A tryptophan, with its broad indole ring, sits among charged side chains on the helical face of this target, a four helix bundle protein from an Acidobacteriaceae bacterium. The binder is an 80-residue minibinder. All structures here are computed, as is every verdict on whether binding rises, falls or holds.

Target sequence: MSRITFWDGGRLALLAFTLHFVASGQSFITELKSERDPAKRSEKALTFADEAFDSARTYYNRGDIHKGDAELDNMTAALNACVGSLDEAHKARLYKKAELKVAFLQRRMQGLLDNLGIQERGWAEYTSRKLDEIHDKLLDGVMRK

Starting binder: MTPEEELRMVEALLRFFSSALSTVENAFASFKQGVKEGGLDPESEEVTTATHQYRAAIVALFQIITELEKDQAELKRELA

Folding the sequences together gives this model.
Amino acid sequence: MSRITFWDGGRLALLAFTLHFVASGQSFITELKSERDPAKRSEKALTFADEAFDSARTYYNRGDIHKGDAELDNMTAALNACVGSLDEAHKARLYKKAELKVAFLQRRMQGLLDNLGIQERGWAEYTSRKLDEIHDKLLDGVMRK
Amino acid sequence: MTPEEELRMVEALLRFFSSALSTVENAFASFKQGVKEGGLDPESEEVTTATHQYRAAIVALFQIITELEKDQAELKRELA
């Protein structure tokens, strides 16, 4: 009965992949929640956003559009957490640091869009608009403080 | 149709489709939370299919809004 061996192999691969996904998501959320200094939390969030962008690009380059889209969602979530942490910290210098890093992500996002076909790029285009909105929020933080 | 009438129509359509996009964005956020809270397999066919459908709907609405924003800008230049 080779069906059991086939099912066991597929289940082990699915389980290992699922555990990897869950562990990565838990590590990101847990590390941010455990960091009580809002300035340090904002910096960790920026690092996670950069890593999520790199992962998205890797998935897109492999033709895995759905996982690329999912990593762009992780990037956006991390950047929103960054903005929230900066709002808690109330320090204009940290807004400027984050603004510069997000401006670099905007340029990298344009490079990604240039390499995606019209049928593959829709979520990345939508995400690019969201990234521009986040950048505008950071600029407002720089100018007010 | 006059350019003034066209602009009013484009702005009404922008309000409608922006509201629809927000509705779908909120539905997608609720769906993602439900997958997490329910312990559903994010790699299952049911979850990946639904995720794709949500993203496709958001992309379609975003593309409609983007074209309407372009039309709005052109009409404002004509009326300036």

Labels such as W123, that tryptophan, refer to the target unless marked as the binder's, and "position" always refers to the binder. Each mutant is compared with the parent sequence, the best design so far. Positions 41 and 43 lie in a loop, with the lower-numbered sites in helix 1 and the higher in helix 2.

## Mutant 1

The mutations are K to F at position 36, R to H at 55, I to F at 58 and F to N at 62. The lysine grazes I29, the arginine pairs with D73 and lies against D69 and W123, the isoleucine meets W123 and Y126, and the phenylalanine covers E125, Y126 and R129.

Predicted binding is far weaker, with no reliable pose. Disturbing so much of helix 2 probably removes both charge pairing and nonpolar packing.

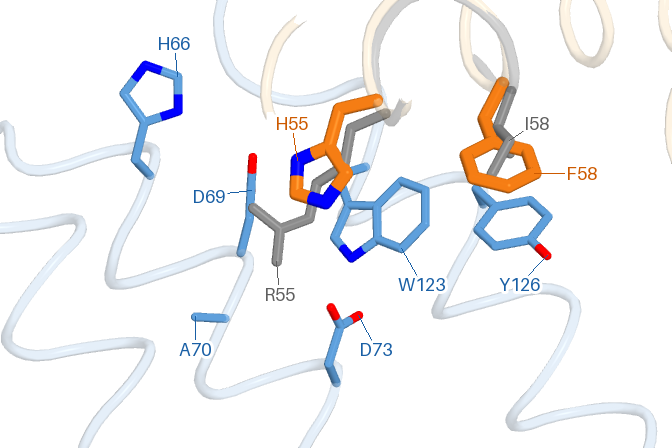
R to H at 55 and I to F at 58, overlaid on the parent's pose near D73, W123 and Y126, with old side chains gray, new ones orange and target residues blue. Throughout, dashed lines are the polar contacts of just the one model drawn; a bond that most other predictions lack is treated as absent in the text.

## Mutant 2

F to Y at position 28 alters a ring resting on W123, while E to F at 43 replaces a glutamate that brushes K67.

It ranks about the same and is not kept. In a shifted pose, the tyrosine retains W123 and hydrogen bonds to D73, but the phenylalanine finds no steady partner.

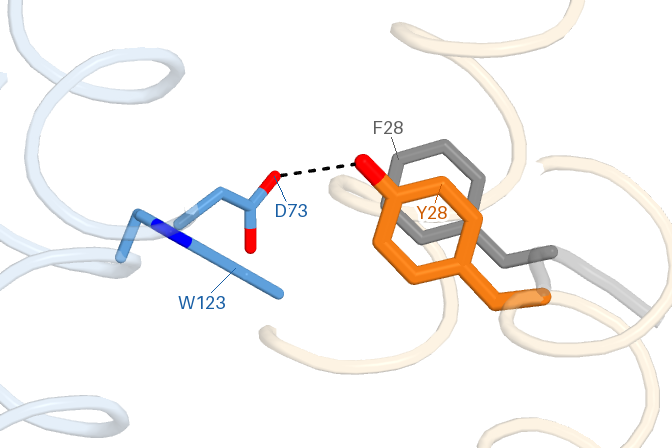
F to Y at 28, beside D73 and W123.

## Mutant 3

D to L at position 41 and H to S at 52 change residues without steady contacts. V to E at 59 and F to T at 62 change those covering G122 and W123, and E125, Y126 and R129, respectively.

The mutant ranks far worse and cannot be placed with confidence. Burying a charge at 59 and shrinking 62 are both plausible causes.

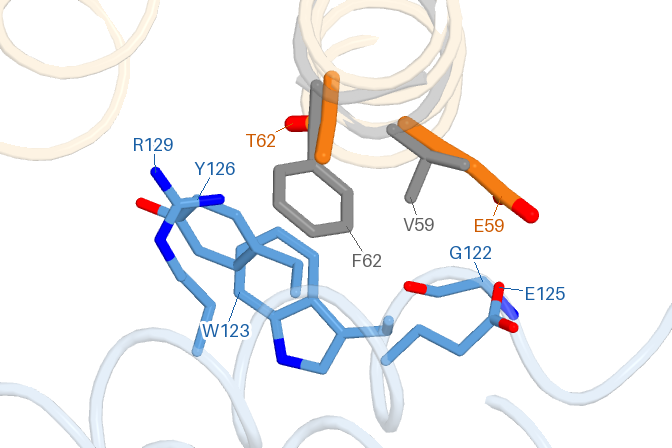
F to T at 62 and V to E at 59, overlaid on the parent's pose near W123 and Y126.

## Mutant 4

E to K at position 25 reverses a charge that bonds to Y126 and K130. R to K at 55, F to Y at 62 and E to D at 69 are conservative changes facing D73, Y126 and R129, respectively.

Predicted affinity decreases sharply, leaving no trustworthy pose. The new lysine at 25 could repel K130, though the subtler mutations may also hurt.

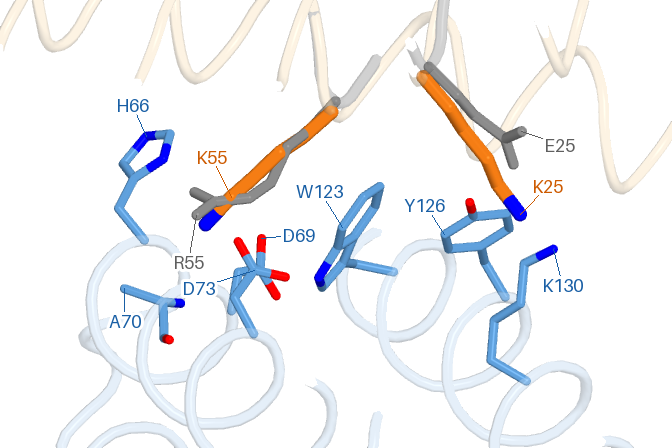
R to K at 55 and E to K at 25, overlaid on the parent's pose near D73 and K130.

## Mutant 5

This mutant combines H to L at position 52, R to W at 55, I to M at 58 and T to S at 66. The arginine and isoleucine flank W123, the threonine skims R129, and the histidine has no steady contact.

The predicted loss is large, and the pose is uncertain. Tryptophan cannot replace arginine's salt bridge to D73, which may contribute.

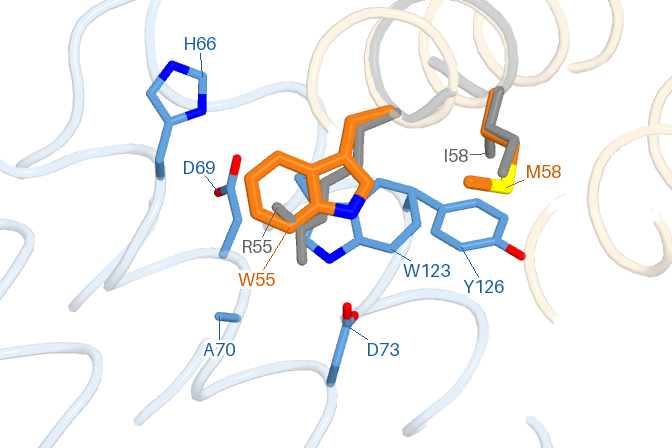
R to W at 55 and I to M at 58, overlaid on the parent's pose near D73 and W123.

## Mutant 6

K to R at position 32 lengthens a residue just reaching D73. F to Q at 62 removes the ring over E125, Y126 and R129.

It is predicted to bind far worse. The pose shifts, the arginine pairs with D73, and the glutamine keeps only Y126 and R129. The new salt bridge apparently cannot compensate for losing a broad nonpolar face.

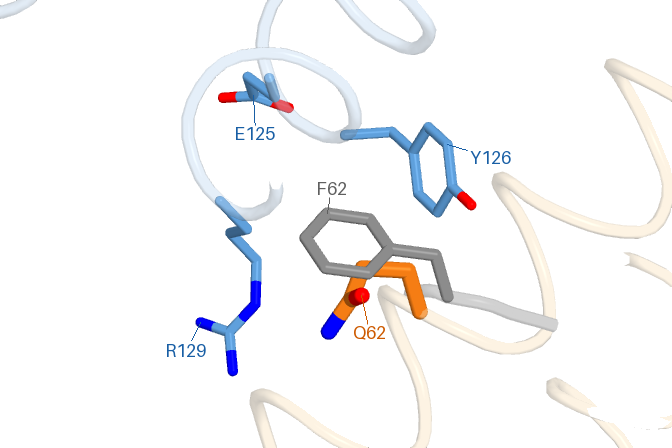
F to Q at 62, beside E125, Y126 and R129.

## Mutant 7

F to Y at position 28 and E to F at 43 return, by W123 and K67. With them come Q to R at 63 and T to V at 66, where the old residues lightly touch E125 and R129.

Predicted binding is stronger, and this becomes the parent sequence. The pose shifts: the tyrosine bonds to D73, the phenylalanine rests on K67, and the arginine pairs with E125. Only 63 and 66 differ from mutant 2, and since the valine still just grazes R129, the salt bridge is the likelier cause.

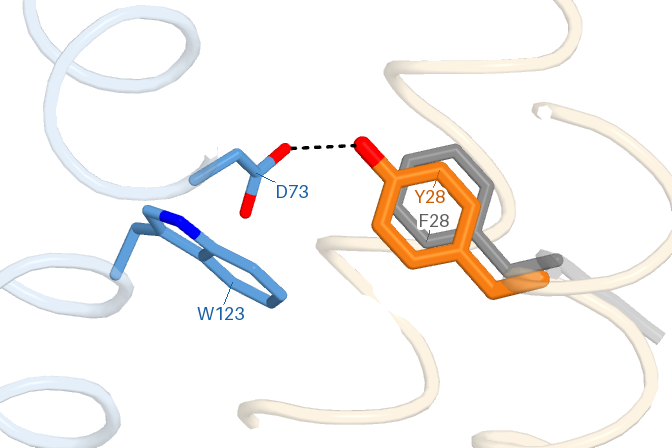
F to Y at 28, with D73 and W123.

## Mutant 8

Y to F at position 28 removes the hydroxyl bonded to D73, and E to Q at 69 neutralizes the partner of R129.

This ranks worse. In a shifted pose the ring still meets W123, and the glutamine hydrogen bonds to R129. Either the missing hydroxyl or the missing charge could be responsible.

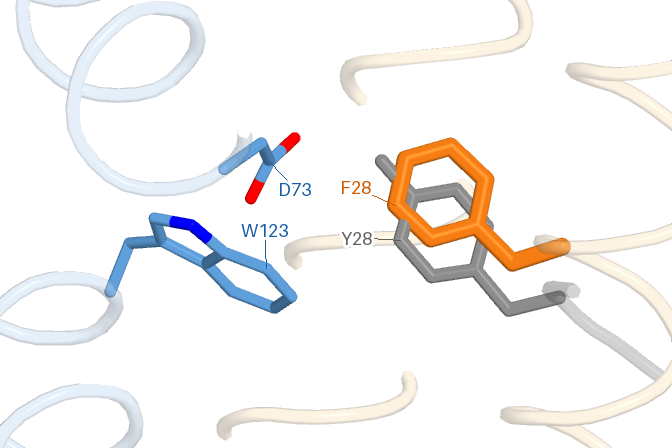
Y to F at 28, beside D73 and W123.

## Mutant 9

The mutations are E to S at position 25, Y to W at 28, R to H at 55 and E to W at 69. The old residues bond to Y126 and K130, to D73, to D69 and D73, and to R129, respectively.

Predicted affinity falls steeply. The pose shifts, the serine hardly reaches Y126, and the loop leaves K67. The tryptophans make packing contacts and the histidine hydrogen bonds to D73, apparently poor substitutes for salt bridges.

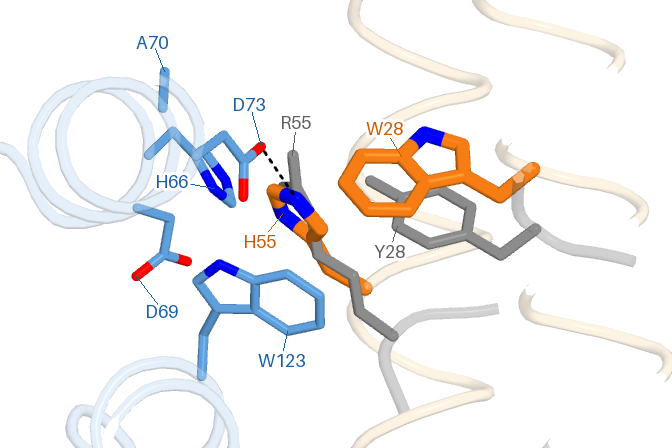
R to H at 55 and Y to W at 28, near D69, D73 and W123.

## Mutant 10

E to N at position 25, R to Q at 55 and R to F at 63 neutralize the partners of K130, the aspartates D69 and D73, and E125. F to T at 62 removes the ring on Y126.

It ranks far worse, with no dependable pose. So much is lost that no single mutation can be blamed.

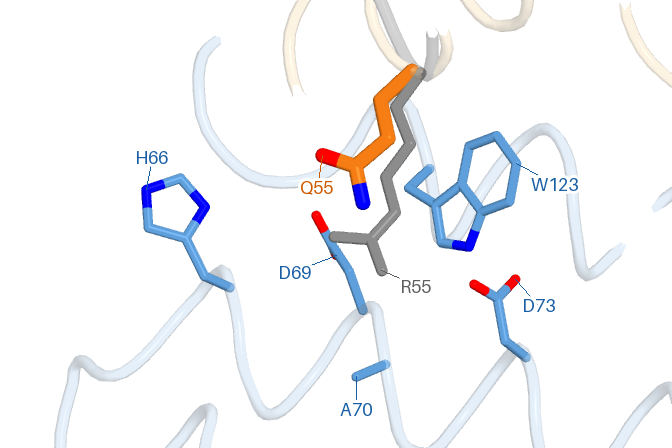
R to Q at 55, overlaid on the parent's pose near D69, D73 and W123.

## Mutant 11

E to R at position 25 and E to K at 69 reverse the charges facing K130 and R129. F to A at 43 trims the ring on K67, and R to Q at 55 neutralizes the partner of D69 and D73.

Predicted binding is much weaker, and no convincing pose emerges. Repulsion from K130 and R129 is a likely contributor.

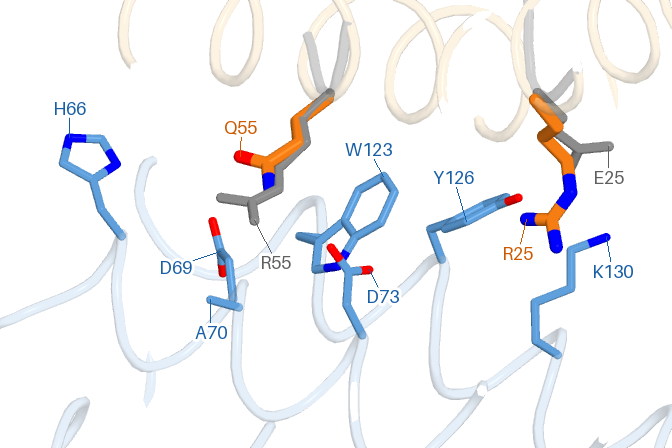
R to Q at 55 and E to R at 25, overlaid on the parent's pose near D73 and K130.

## Mutant 12

Y to F at position 28, F to N at 62 and R to E at 63 change residues engaging D73, Y126 and E125, respectively. A to Q at 57 changes one without steady contacts.

A large predicted loss follows. The pose shifts, the D73 hydrogen bond and loop contact vanish, and the glutamate sits near like-charged E125. The asparagine bonds to R129, and binder L21 and V66 gain packing, seemingly too little in return.

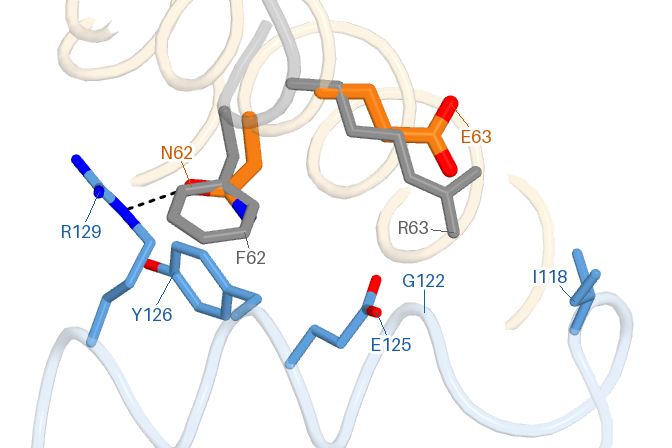
F to N at 62 and R to E at 63, near E125, Y126 and R129.

## Mutant 13

T to S at position 48 shrinks a residue with no steady contact. H to G at 52 removes a side chain that, in this parent, touches and hydrogen bonds to H66.

Predicted affinity increases, making this the parent sequence. The serine now bonds to H66, and binder F43 extends onto H66 and A70. The smaller residues may let this region settle closer, though neither is tested alone.

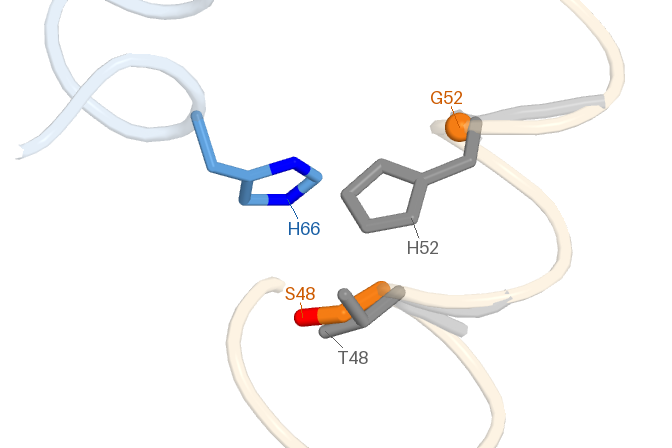
T to S at 48 and H to G at 52, around H66.

## Mutant 14

Y to F at position 28, S to T at 48 and R to E at 63 alter the partners of D73, H66 and E125. F to E at 43 replaces the ring across H66, K67 and A70.

It is predicted to bind worse. The pose shifts, the loop only brushes K67, and the hydrogen bonds from 28 to D73 and from 48 and 55 to H66 disappear. Repulsion between 63 and E125 probably adds to the cost.

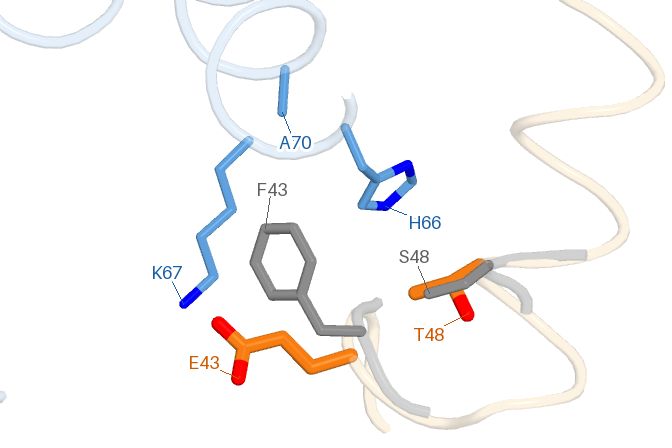
F to E at 43 and S to T at 48, near H66, K67 and A70.

## Mutant 15

The mutations are Y to F at position 28, S to E at 48, R to K at 55 and R to D at 63. The old residues bond to D73, to H66, to H66, D69 and D73, and to E125 and the I118 backbone, respectively.

The mutant ranks far worse and adopts a different pose. Positions 28 and 48 hardly touch the target, and the aspartate faces E125. Lysine keeps D73 and W123 but loses H66 and D69, suggesting that arginine's branched tip matters beyond its charge.

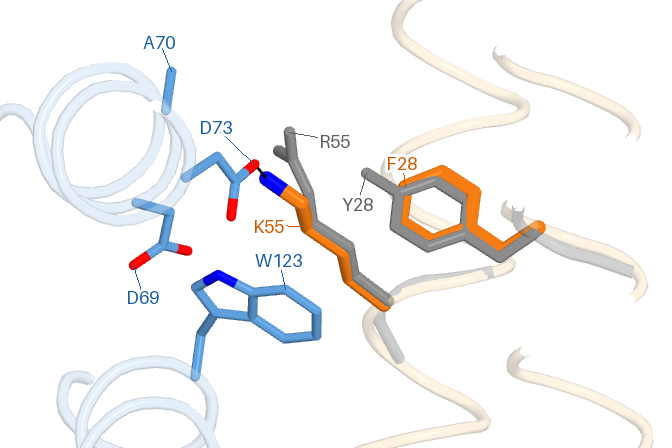
R to K at 55 and Y to F at 28, near D73 and W123, with the old binder overlaid on the new pose.

## Mutant 16

E to Y at position 25 and R to F at 63 replace the partners of K130 and E125. Y to V at 28 and K to N at 32 replace residues that both now bond to D73.

Predicted binding weakens greatly, and the placement is unreliable. Polar anchors are removed from both helices, probably too many to tolerate.

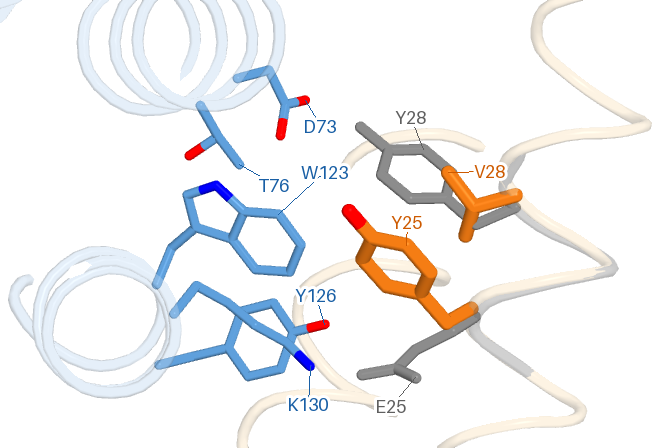
E to Y at 25 and Y to V at 28, overlaid on the parent's pose near D73, W123 and K130.

## Mutant 17

F to S at position 43, T to L at 51, G to S at 52 and R to Y at 55 all change neighbors of H66. The arginine also pairs with D69 and D73.

The result is a predicted loss. In a different pose, 43 and 51 lose steady contact and 52 still just grazes H66. Tyrosine lies against D69 and W123 without the salt bridges, so packing alone seems insufficient.

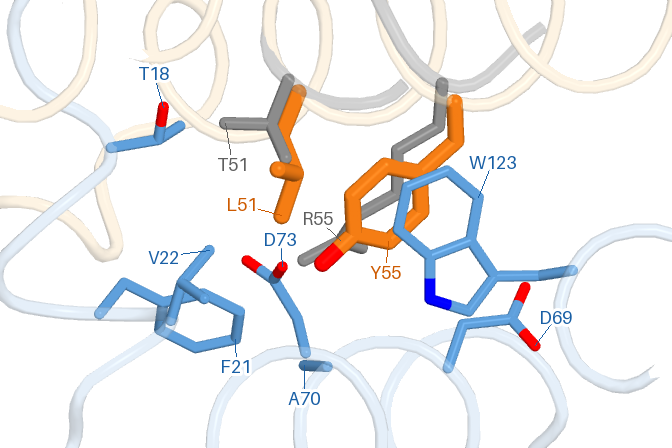
R to Y at 55 and T to L at 51, with D69, D73 and W123, and the old binder overlaid on the new pose.

## Mutant 18

Y to N at position 28 removes the ring touching W123 and D73, and E to Q at 69 neutralizes the partner of R129.

This ranks far worse. The pose shifts, the asparagine has no steady contact, the glutamine hydrogen bonds to R129, and binder R63 nears like-charged R121. Mutant 8 kept a ring at 28 and lost less, suggesting that the ring matters, although the parents differ.

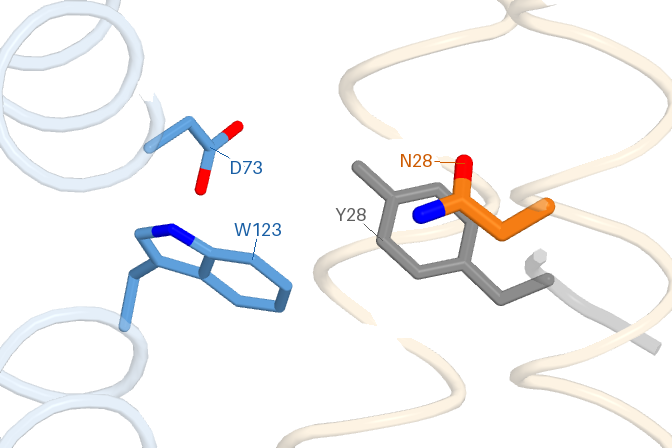
Y to N at 28, beside D73 and W123.

## Mutant 19

L to G at position 13, A to Q at 27 and S to A at 30 change residues with no steady target contact. G to R at 52 adds a side chain where glycine skims H66.

It is predicted to bind better and is kept. The arginine lies against H66, while the other sites still make no steady contact. Added packing and arginine's greater helix propensity may help, but the credit cannot be separated.

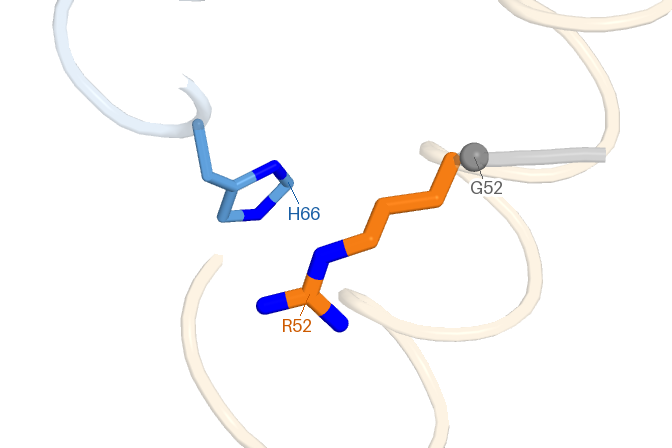
G to R at 52, beside H66.

## What the predictions favor

Mutant 19 is the best design overall, carrying forward mutants 7 and 13. It ranks far better than the start, with a confidently predicted interface.

Final binder: MTPEEELRMVEAGLRFFSSALSTVENQYAAFKQGVKEGGLDPFSEEVSTATRQYRAAIVALFRIIVELEKDQAELKRELA

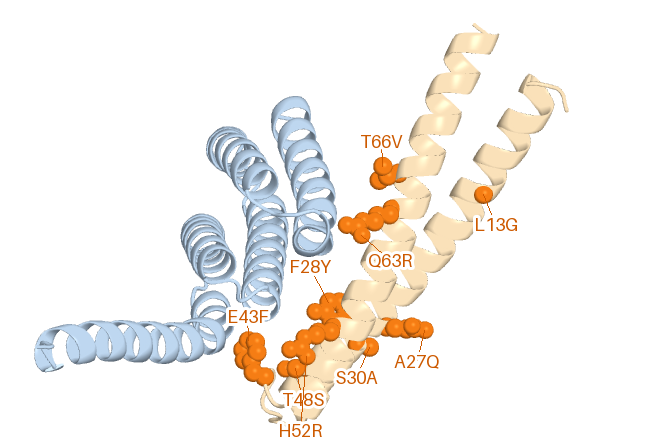
The final complex, with the target pale blue, the binder pale orange and side chains that differ from the start as orange spheres.

The predictions favor a nonpolar center over W123 and Y126, formed by binder I58, V59 and F62, plus an aromatic ring at 28, preferably a tyrosine that also reaches D73. Around it they favor matched charges: arginine at 55 for D73 and at 63 for E125, and glutamate at 25 for K130 and at 69 for R129. Near H66, they favor phenylalanine at 43, a small hydroxyl side chain at 48, and packing from threonine at 51 and arginine at 52.

They disfavor reversing or neutralizing those charges, putting a charge in the center, and removing the rings at 28 or 62. Every mutant that replaces binder E25, R55 or F62 ranks lower. Because mutations always come in groups, these preferences remain inferences about individual positions.